# A nanobody against a RelE/ParE family toxin

A glutamate on a helix of the target offers its side chain to the backbone of a nanobody loop. Beside it lie a strand and a hydrophobic patch, with lysines and an arginine around the rim. The target is a RelE/ParE family toxin from a type II toxin-antitoxin system of Bacillota. All structures and outcomes described here are computed predictions, and none has been checked by experiment.

Target sequence: MMDTFSVVFYETLSGDKPAKVFLNELSDKQRAKTIRDLKILELYGNRLREPQSKYLEEGIYELRTKQGSNISSILYFFFVGKCIVLTNGFVKKSMKTPKDAITLAVKYKKDYIERYR

Starting nanobody: QVQLVESGGGSVQAGGSLRLSCAASGNVFDLSLMGWFRQGPGKEREGVASIILSDGKTYYTDSVKGRFTISQDNAKNTIYLQMNSLKPEDTAMYFCAGSLFLSNGRLDPRPYDYWGRGTQVTVSS

A model of the two together, with the target as the first chain:
């Protein structure tokens, strides 16, 4: 069995993939750097630590990518079978993570687990 | 945003050959991995072959090793599946797929986020 993780986008019941939409809306520079950091997350999995990855709450982690004065953030959780599920993303100017984004990620995590037990 | 368009499907007698093509357009530089999947009547979609776009490393399901070859033409953002020594059990709808990530299961459909519409391959006995 491979030791690395698989990275997937969470999909809502309507078929939207919020983290994928976020990535596609970034500038080319921001998107490329964020994808590079997601590939590092894929390689390291649960071994990735501050400052690139921060545990938030309820099994939700934050991947942070600095691009100039902006931080591109993707929220994610770990699922069975060495799977990393990307829930949503946002851009911020400081290290503070919006509570609304965390609440949404937890909601998406619960939905994912219910559908893919 | 990436779009994938397959071509090259058709009908062939057992022992014959077909070559599938999949052209990628849009944000193609975002892709790390591309592959071919297939779905036969009443069966689940299964991985056939995949290729890491940066270095050309390939992966195959056991049932096609030695008969199928995946390849790429990076100048055209296109991958190919050369299918030789075709058997009736290869009959399926073949899908091109792409992923931003290299992913642990390169033949697992779950990490692939971009999918073509599919092209039918029918192998008669």
């Amino acid at each position: 069995m491979m030791d690395t993780f698989s990275v997937v986008f969470y999909e809502t019941l309507s078929g939207d993939k919020p983290a994928k939409v976020f990535l596609n809306e970034l500038s080319d520079k921001q998107r490329a750097k964020t994808i590079r950091d997601l590939k590092i997350l894929e390689l390291y999995g649960n071994r990735l630590r501050e400052p690139q990855s921060k545990y938030l709450e309820e099994g939700i982690y934050e991947l942070r990518t600095k691009q100039g004065s902006n931080i591109s953030s993707i929220l994610y959780f770990f699922f069975v079978g060495k799977c990393i599920v990307l829930t949503n993303g946002f851009v911020k100017k400081s290290m503070k993570t919006p509570k609304d984004a965390i609440t949404l990620a937890v909601k998406y995590k619960k939905d994912y687990i219910e559908r893919y037990r | 945003q990436v779009q994938l368009v397959e071509s090259g499907g058709g009908s062939v007698q057992a022992g014959g050959s077909l070559r599938l093509s999949c052209a990628a357009s849009g944000n193609v530089f975002d892709l790390s991995l591309m592959g071919w999947f297939r779905q036969g009547p009443g069966k689940e979609r299964e991985g056939v072959a995949s290729i890491i776009l940066s270095d050309g490393k390939t992966y195959y399901t056991d049932s096609v090793k030695g008969r199928f070859t995946i390849s790429q033409d990076n100048a055209k953002n296109t991958i190919y599946l050369q299918m030789n020594s075709l058997k009736p059990e290869d009959t399926a709808m073949y899908f091109c797929a792409g992923s931003l990530f290299l992913s642990n299961g390169r033949l697992d459909p779950r990490p692939y986020d971009y999918w073509g519409r599919g092209t039918q391959v029918t192998v008669s006995s």

Numbering runs sequentially along each chain and follows no antibody scheme. The glutamate is the toxin's Glu42, and the strand includes its Ser6 to Phe9. The nanobody's CDR3 lies along this strand, while CDR1 faces the helix carrying the toxin's Arg31, Ile35 and Lys39.

Each variant is built from the current lead, meaning the best design so far, and is compared with it. Mutations are always in the nanobody.

## CDR3 along the strand

What does Leu102Val/Tyr114Arg do to the starting design? Leu102 hydrogen-bonds through its backbone to the toxin's Glu42, and Tyr114 rests against the toxin's Lys20.

The variant ranks worse, and the starting design remains the current lead. Val102 keeps the bond to Glu42, as expected for a contact made by the main chain. Arg114, however, puts a positive charge near the positive Lys20. Repulsion is the likelier explanation, although the two mutations are not separated here.

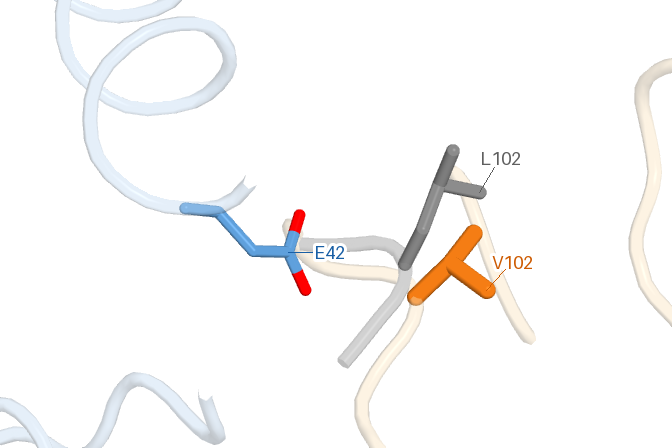
Leu102Val beside the toxin's Glu42, with the old side chain in gray, the new one in orange and target residues in blue. Throughout, dashed lines are the polar contacts of just the one model drawn; the text counts only contacts that most of the models share.

How does Ser103Asn fare? Ser103 sits against the toxin's Ser6, and its backbone also bonds to Glu42.

This variant ranks better and becomes the current lead. Asn103 keeps both contacts and adds a hydrogen bond to the backbone of the toxin's Val7. Its amide reaches farther than a serine hydroxyl and probably satisfies an exposed polar group on the strand. Elsewhere, the nanobody's Asp30 gains a backbone bond to the toxin's Lys39 and Leu100 meets the toxin's Ile35, while Asn104 loses its backbone bond to Ser6.

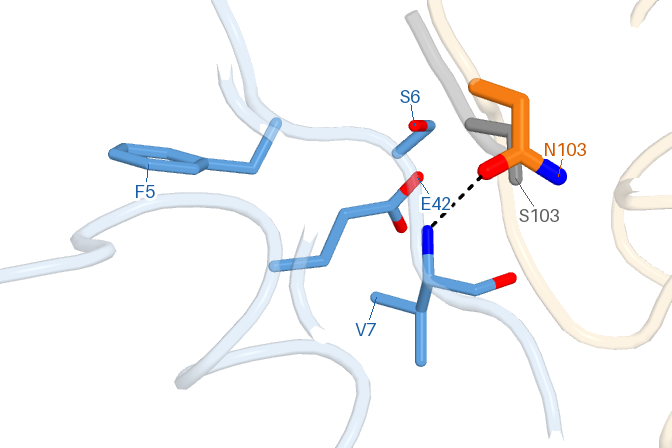
Ser103Asn with the toxin's Phe5, Ser6, Val7 and Glu42.

## CDR1 and the flank of CDR3

What follows from Phe29Gln in CDR1? Phe29 only grazes the toxin's Lys39.

The ranking is essentially unchanged, so the mutation is not kept. Gln29 is just as marginal a neighbor of Lys39. A position so little involved in the interface can apparently be either aromatic or polar.

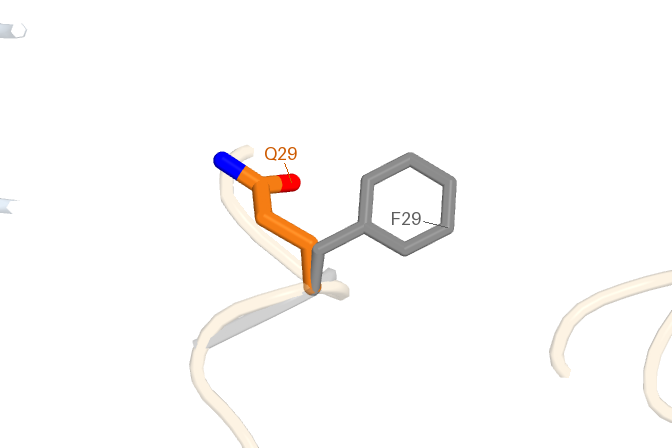
Phe29Gln, with no target residue near enough to be drawn.

What happens with Leu102Val/Pro111Asp? Leu102 supplies its backbone bond to the toxin's Glu42, and Pro111 leans on the toxin's Val8.

The pair ranks about level with the current lead, which stays in place. Val102 again preserves the bond, Asp111 makes only a faint contact with Val8, and the nanobody's Leu100 parts from the toxin's Ile35. Unless the two mutations offset each other, valine is tolerated at 102. That strengthens the suspicion that Arg114 caused the earlier decline.

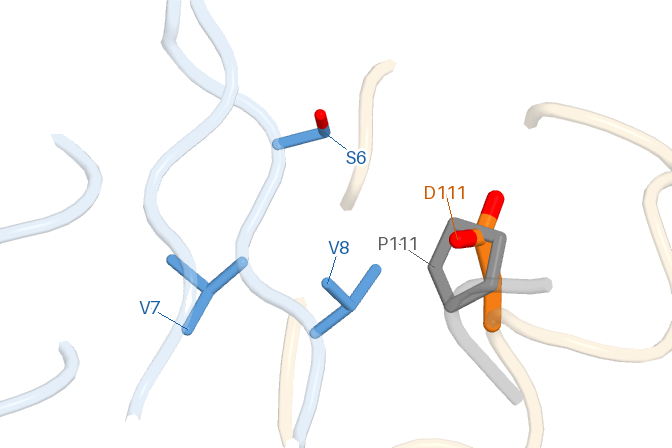
Pro111Asp with the toxin's Ser6, Val7 and Val8.

## The middle and base of CDR3

How does the design respond to Asn103Asp/Tyr114Trp? Asn103 touches the toxin's Ser6 and bonds to Val7 and Glu42, while Tyr114 lies against the toxin's Lys20.

It ranks far worse and is dropped. The prediction gives no reliable placement for the nanobody, so new contacts cannot be described. Aspartate lacks the amide's hydrogen-bond donor and would bring a negative charge close to Glu42. Either could hurt, but the bulkier Trp114 may share the blame.

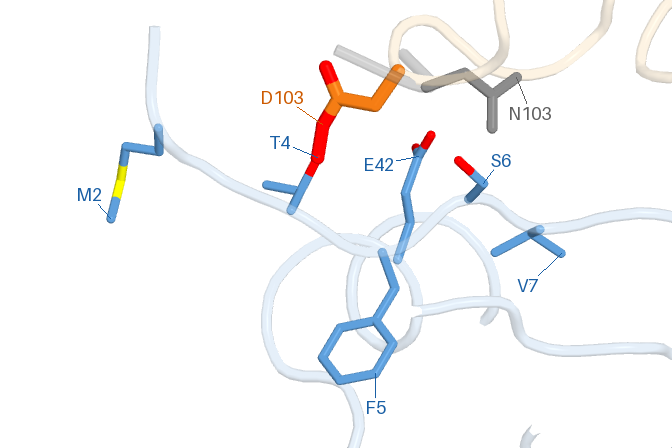
Asn103Asp with the toxin's Met2, Thr4, Phe5, Ser6, Val7 and Glu42.

What about the opposite charge, with Asn103Lys alone? The asparagine being replaced links the toxin's Val7 on the strand with Glu42 on the helix.

Lysine ranks far worse, and Asn103 stays. Lys103 still touches Ser6 and keeps the backbone bond to Glu42, but it makes no bond to Val7 and no salt bridge with the glutamate. Other nanobody residues lose contacts too: Asp30 with the toxin's Lys39, Leu100 with Ile35, and Phe101 with Glu42. The long, charged side chain probably fits poorly and unsettles the loop around it.

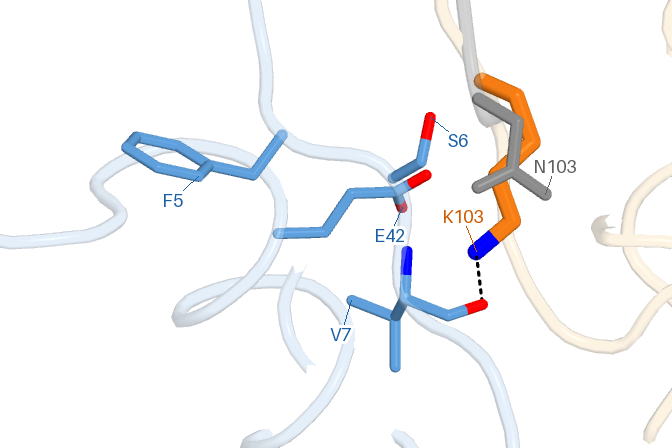
Asn103Lys with the toxin's Phe5, Ser6, Val7 and Glu42.

What is the effect of Phe101Ser/Asp113Ala? Phe101 nestles among the toxin's Val7, Phe9, Leu38 and Glu42. Asp113 touches the toxin's Phe9 and Lys20, forms a salt bridge with Lys17, and bonds through its backbone to Lys20.

The result ranks far worse, with no dependable model of the complex, and is discarded. Serine cannot cover a hydrophobic patch as a phenyl ring does, and alanine cannot pair with a lysine. Both losses are plausible causes, and their shares are unknown.

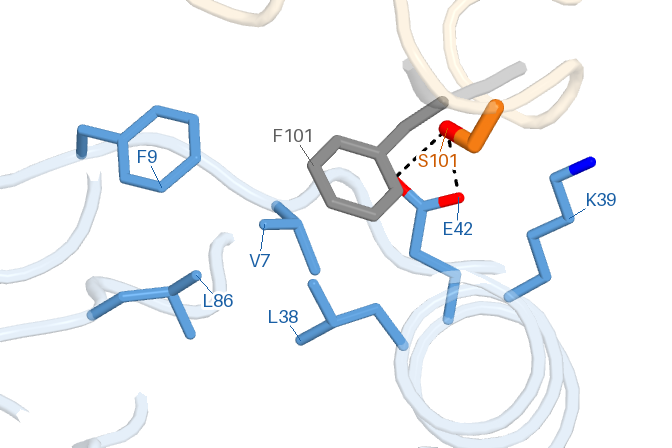
Phe101Ser with the toxin's Val7, Phe9, Leu38, Lys39, Glu42 and Leu86.

Where does Asp113Phe/Tyr114Ala rank? These neighbors both contact the toxin's Lys20, and Asp113 also reaches Phe9 and pairs with Lys17.

It falls far below the current lead. Phe113 retains the contacts with Phe9 and Lys20, including the backbone bond, but the salt bridge is gone. Ala114 makes no lasting contact. The nanobody's Leu100 also leaves Phe9, while Asn104 picks up a bond to the backbone of the toxin's Met2. A ring at 113 apparently does not make up for removing both the acid and the tyrosine beside this lysine-rich edge.

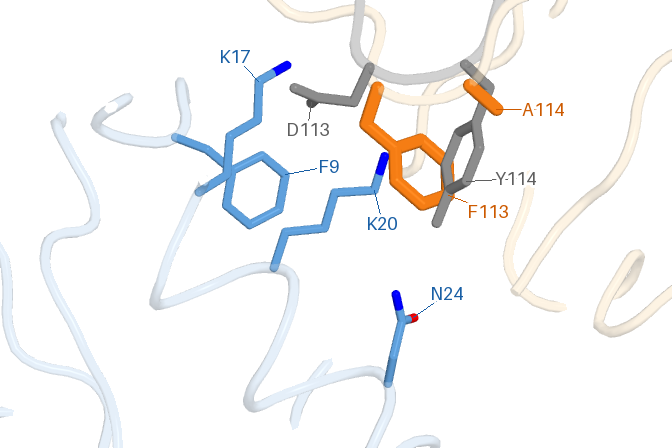
Asp113Phe/Tyr114Ala with the toxin's Phe9, Lys17, Lys20 and Asn24.

What comes of Asn104Gly/Asp113Tyr? Asn104 lies against the toxin's Thr4 and bonds to both its side chain and its backbone. Asp113 has its contacts with the toxin's Phe9, Lys17 and Lys20.

This pair ranks far worse and yields no trustworthy pose, so the current lead holds. Glycine removes a polar side chain and adds flexibility, while tyrosine replaces a small acid with a large ring. The loop may therefore lose its footing in two places. Asp113 has only been replaced alongside other mutations, so its own contribution remains uncertain.

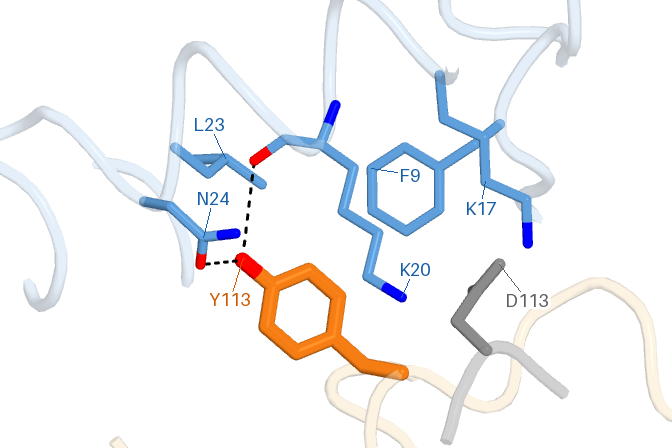
Asp113Tyr with the toxin's Phe9, Lys17, Lys20, Leu23 and Asn24.

## Around the toxin's Ser6 and the rim

How does Gly105Asp/Pro111Val compare? Gly105 has no persistent contact with the toxin, and Pro111 rests on the toxin's Val8.

The variant ranks better, and both mutations are carried forward. Asp105 only brushes the toxin's Ser6, and Val111 lightly touches Ser6 and Val8. The clearer change is at the nanobody's Asn104, which now sits against Ser6 and bonds to it through both backbone and side chain. Replacing a glycine and a proline alters the shapes a loop can adopt, so the benefit may be indirect, and neither mutation can be credited alone.

The improvement comes despite lost salt bridges, from the nanobody's Asp30 to the toxin's Arg31 and from Asp113 to Lys17. Tyr114 also loosens from Lys20. Those contacts evidently are not indispensable.

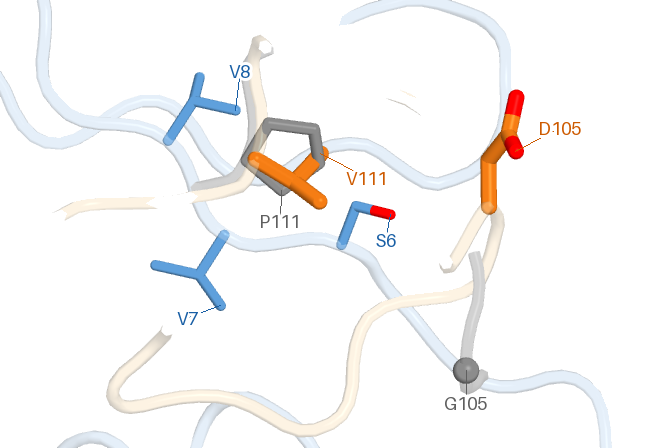
Gly105Asp/Pro111Val with the toxin's Ser6, Val7 and Val8.

What does Ser32Thr/Tyr114Arg do? Ser32 in CDR1 hydrogen-bonds to the toxin's Lys39, and Tyr114 now just skims the toxin's Lys20 and Asn24.

The combination ranks worse and is set aside. Thr32 has a hydroxyl but no longer makes the bond, perhaps because its added methyl group changes its orientation. Arg114 again places a like charge beside Lys20. Either change could explain the decline, which occurs despite new contacts from the nanobody's Leu102 to the toxin's Thr4 and from Arg110 to Tyr116.

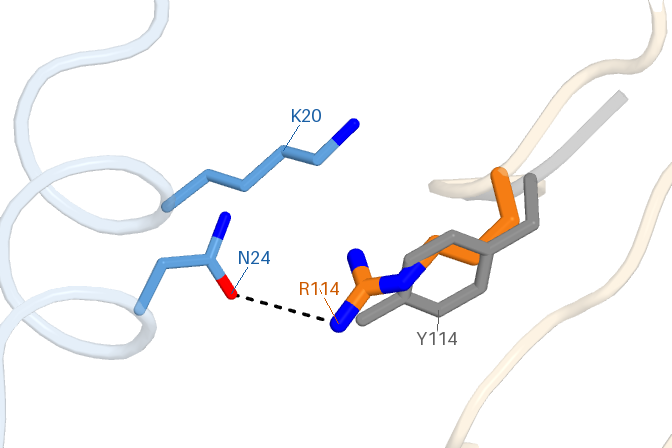
Tyr114Arg with the toxin's Lys20 and Asn24.

How does Asn103His/Arg106Leu turn out? Asn103 touches the toxin's Ser6 and bonds to Val7 and Glu42, whereas Arg106 is only fleetingly near the toxin's Thr4.

It ranks far worse, leaving the current lead unchanged. His103 bonds to Ser6 and presses against Val7, but the hydrogen bonds to Val7 and Glu42 disappear. The neighboring Asn104 loses its hold on Ser6, and Leu106 has no regular partner. The nanobody's Asp30 regains the toxin's Arg31 and Tyr114 regains Lys20, without rescuing the design. The histidine ring probably disrupts the polar network along the strand, although Leu106 may contribute.

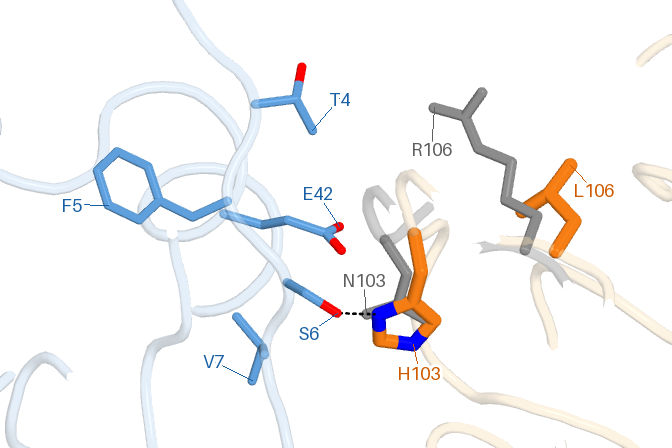
Asn103His/Arg106Leu with the toxin's Thr4, Phe5, Ser6, Val7 and Glu42.

What results from Ser32Asn/Tyr114Val? Ser32 has its hydrogen bond to the toxin's Lys39, and Tyr114 has light contacts with the toxin's Lys20 and Asn24.

The design ranks worse, and neither mutation is retained. Asn32 comes near Lys39 and Glu42 without bonding to either, and Val114 has no consistent contact. As with threonine, a larger polar residue at 32 fails to reproduce serine's bond. Both tests also change 114, so a preference for serine is only suggested.

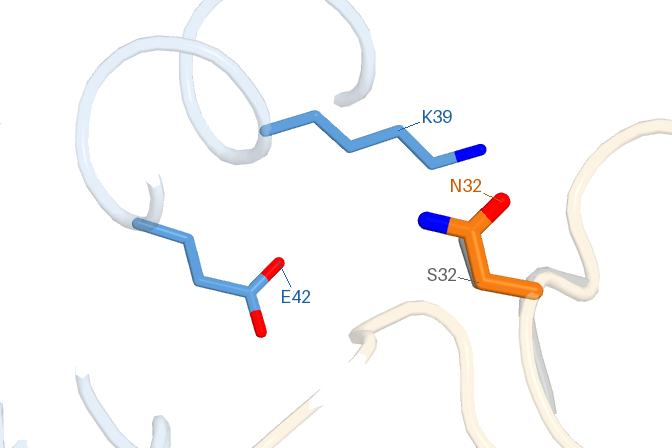
Ser32Asn with the toxin's Lys39 and Glu42.

## The CDR3 tip and the edge of CDR1

What is the outcome of Asn27Glu/Asn104His? Asn27 in CDR1 hardly reaches the toxin's Arg31. In the current lead, Asn104 bonds to the toxin's Ser6 and to the backbones of Thr4, Gly81 and Lys82.

This variant ranks better and takes over as the current lead. Glu27 forms a salt bridge with Arg31, though it also approaches the toxin's negative Asp28. His104 gives up the Thr4 bond, keeps those to Ser6, Gly81 and Lys82, and adds contact with the toxin's Phe5. The nanobody's Gln1 also meets the toxin's Asn24. Both the charge pair and a ring that can pack while hydrogen-bonding could help, and their effects are not separated.

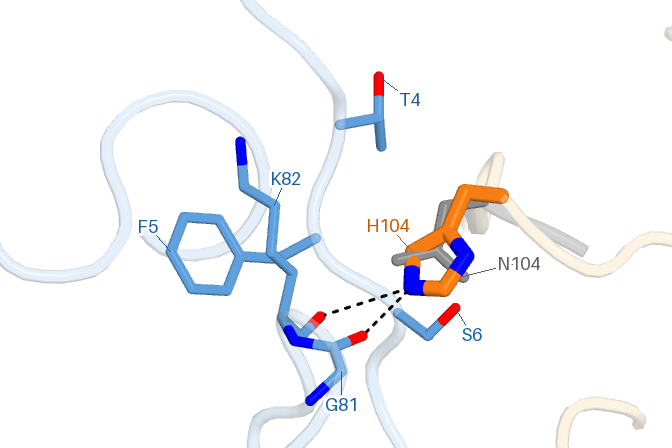
Asn104His with the toxin's Thr4, Phe5, Ser6, Gly81 and Lys82.

How does Asn103Leu behave on this background? It exchanges the amide for a nonpolar group of similar size, where Asn103 touches the toxin's Ser6 and bonds to Val7 and Glu42.

Leucine ranks worse, so asparagine is kept. Leu103 makes only glancing contacts with the toxin's Ser6, Val7 and Val8, and both hydrogen bonds vanish. The nanobody's His104 loses its side-chain bond to Ser6 and gains one to the Thr4 backbone, while Gln1 bonds to the backbone of the toxin's Asn24. Size alone seems insufficient at 103, where the polar amide appears to matter.

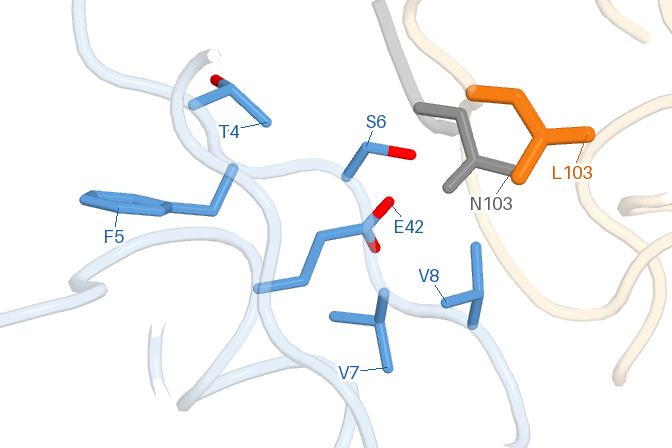
Asn103Leu with the toxin's Thr4, Phe5, Ser6, Val7, Val8 and Glu42.

What does Phe29Gly change? Phe29 still has only a slight contact with the toxin's Lys39.

The ranking hardly moves, and the current lead keeps Phe29. Gly29 remains on the fringe of Lys39. Together with the glutamine result, this suggests that the side chain here adds little to predicted binding.

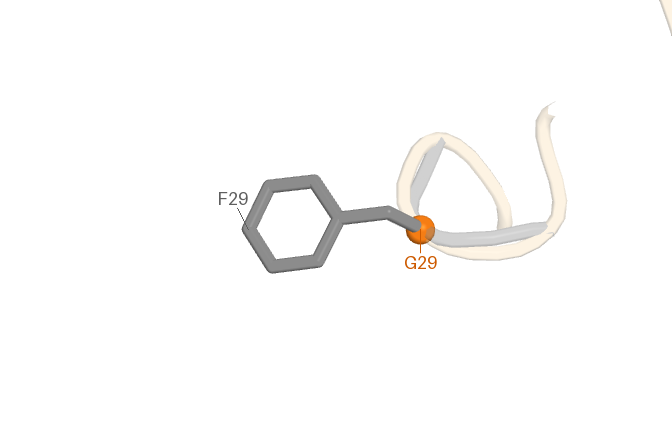
Phe29Gly, with no target residue close enough to appear.

## What this target wants from a binder

The best design overall carries Asn27Glu/Ser103Asn/Asn104His/Gly105Asp/Pro111Val. It ranks far better than the starting nanobody, and its interface is predicted with confidence.

Final nanobody: QVQLVESGGGSVQAGGSLRLSCAASGEVFDLSLMGWFRQGPGKEREGVASIILSDGKTYYTDSVKGRFTISQDNAKNTIYLQMNSLKPEDTAMYFCAGSLFLNHDRLDPRVYDYWGRGTQVTVSS

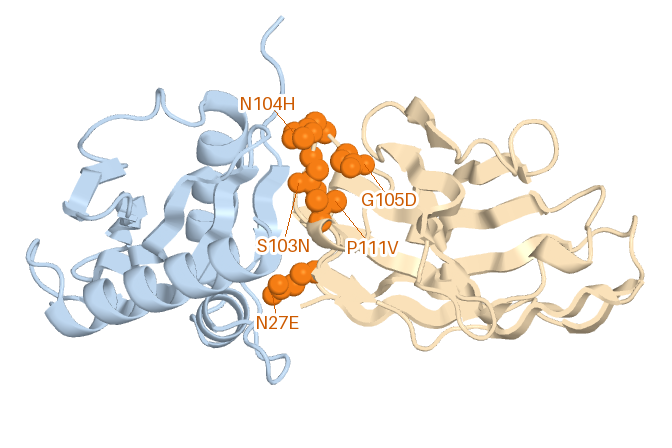
The whole final complex, with the toxin in pale blue, the nanobody in pale orange and the side chains that differ from the start as orange spheres.

The predictions favor a CDR3 that follows the toxin's strand and presents the backbone of nanobody residues 102 and 103 to the toxin's Glu42. The clearest side-chain preference is at 103, where a compact, neutral amide bonds to the Val7 backbone. Asparagine outranks serine, lysine and leucine in single mutations, and paired variants containing aspartate or histidine rank far worse.

Around that center, the favored design uses the nanobody's Leu100 against the toxin's Phe9 and the aromatic Phe101 against Val7 and Leu38. His104 offers a polar ring to the toxin's Phe5, Ser6, Gly81 and Lys82, and Asp105 with Val111 appears to support the loop's fit at Ser6. At the rim, the predictions favor an acid at 27 facing the toxin's Arg31, a small hydroxyl at 32, and Asp113 with Tyr114 beside the toxin's Lys20. All the evidence from mutating these supporting positions comes from paired changes and is less certain.

The predictions argue against charge, extra bulk or a purely hydrophobic side chain at 103, a positive charge at 114, and stripping away Phe101 and Asp113 together. Position 29 appears permissive, and 102 seems to accept leucine or valine, both of which preserve the backbone bond to the toxin's Glu42.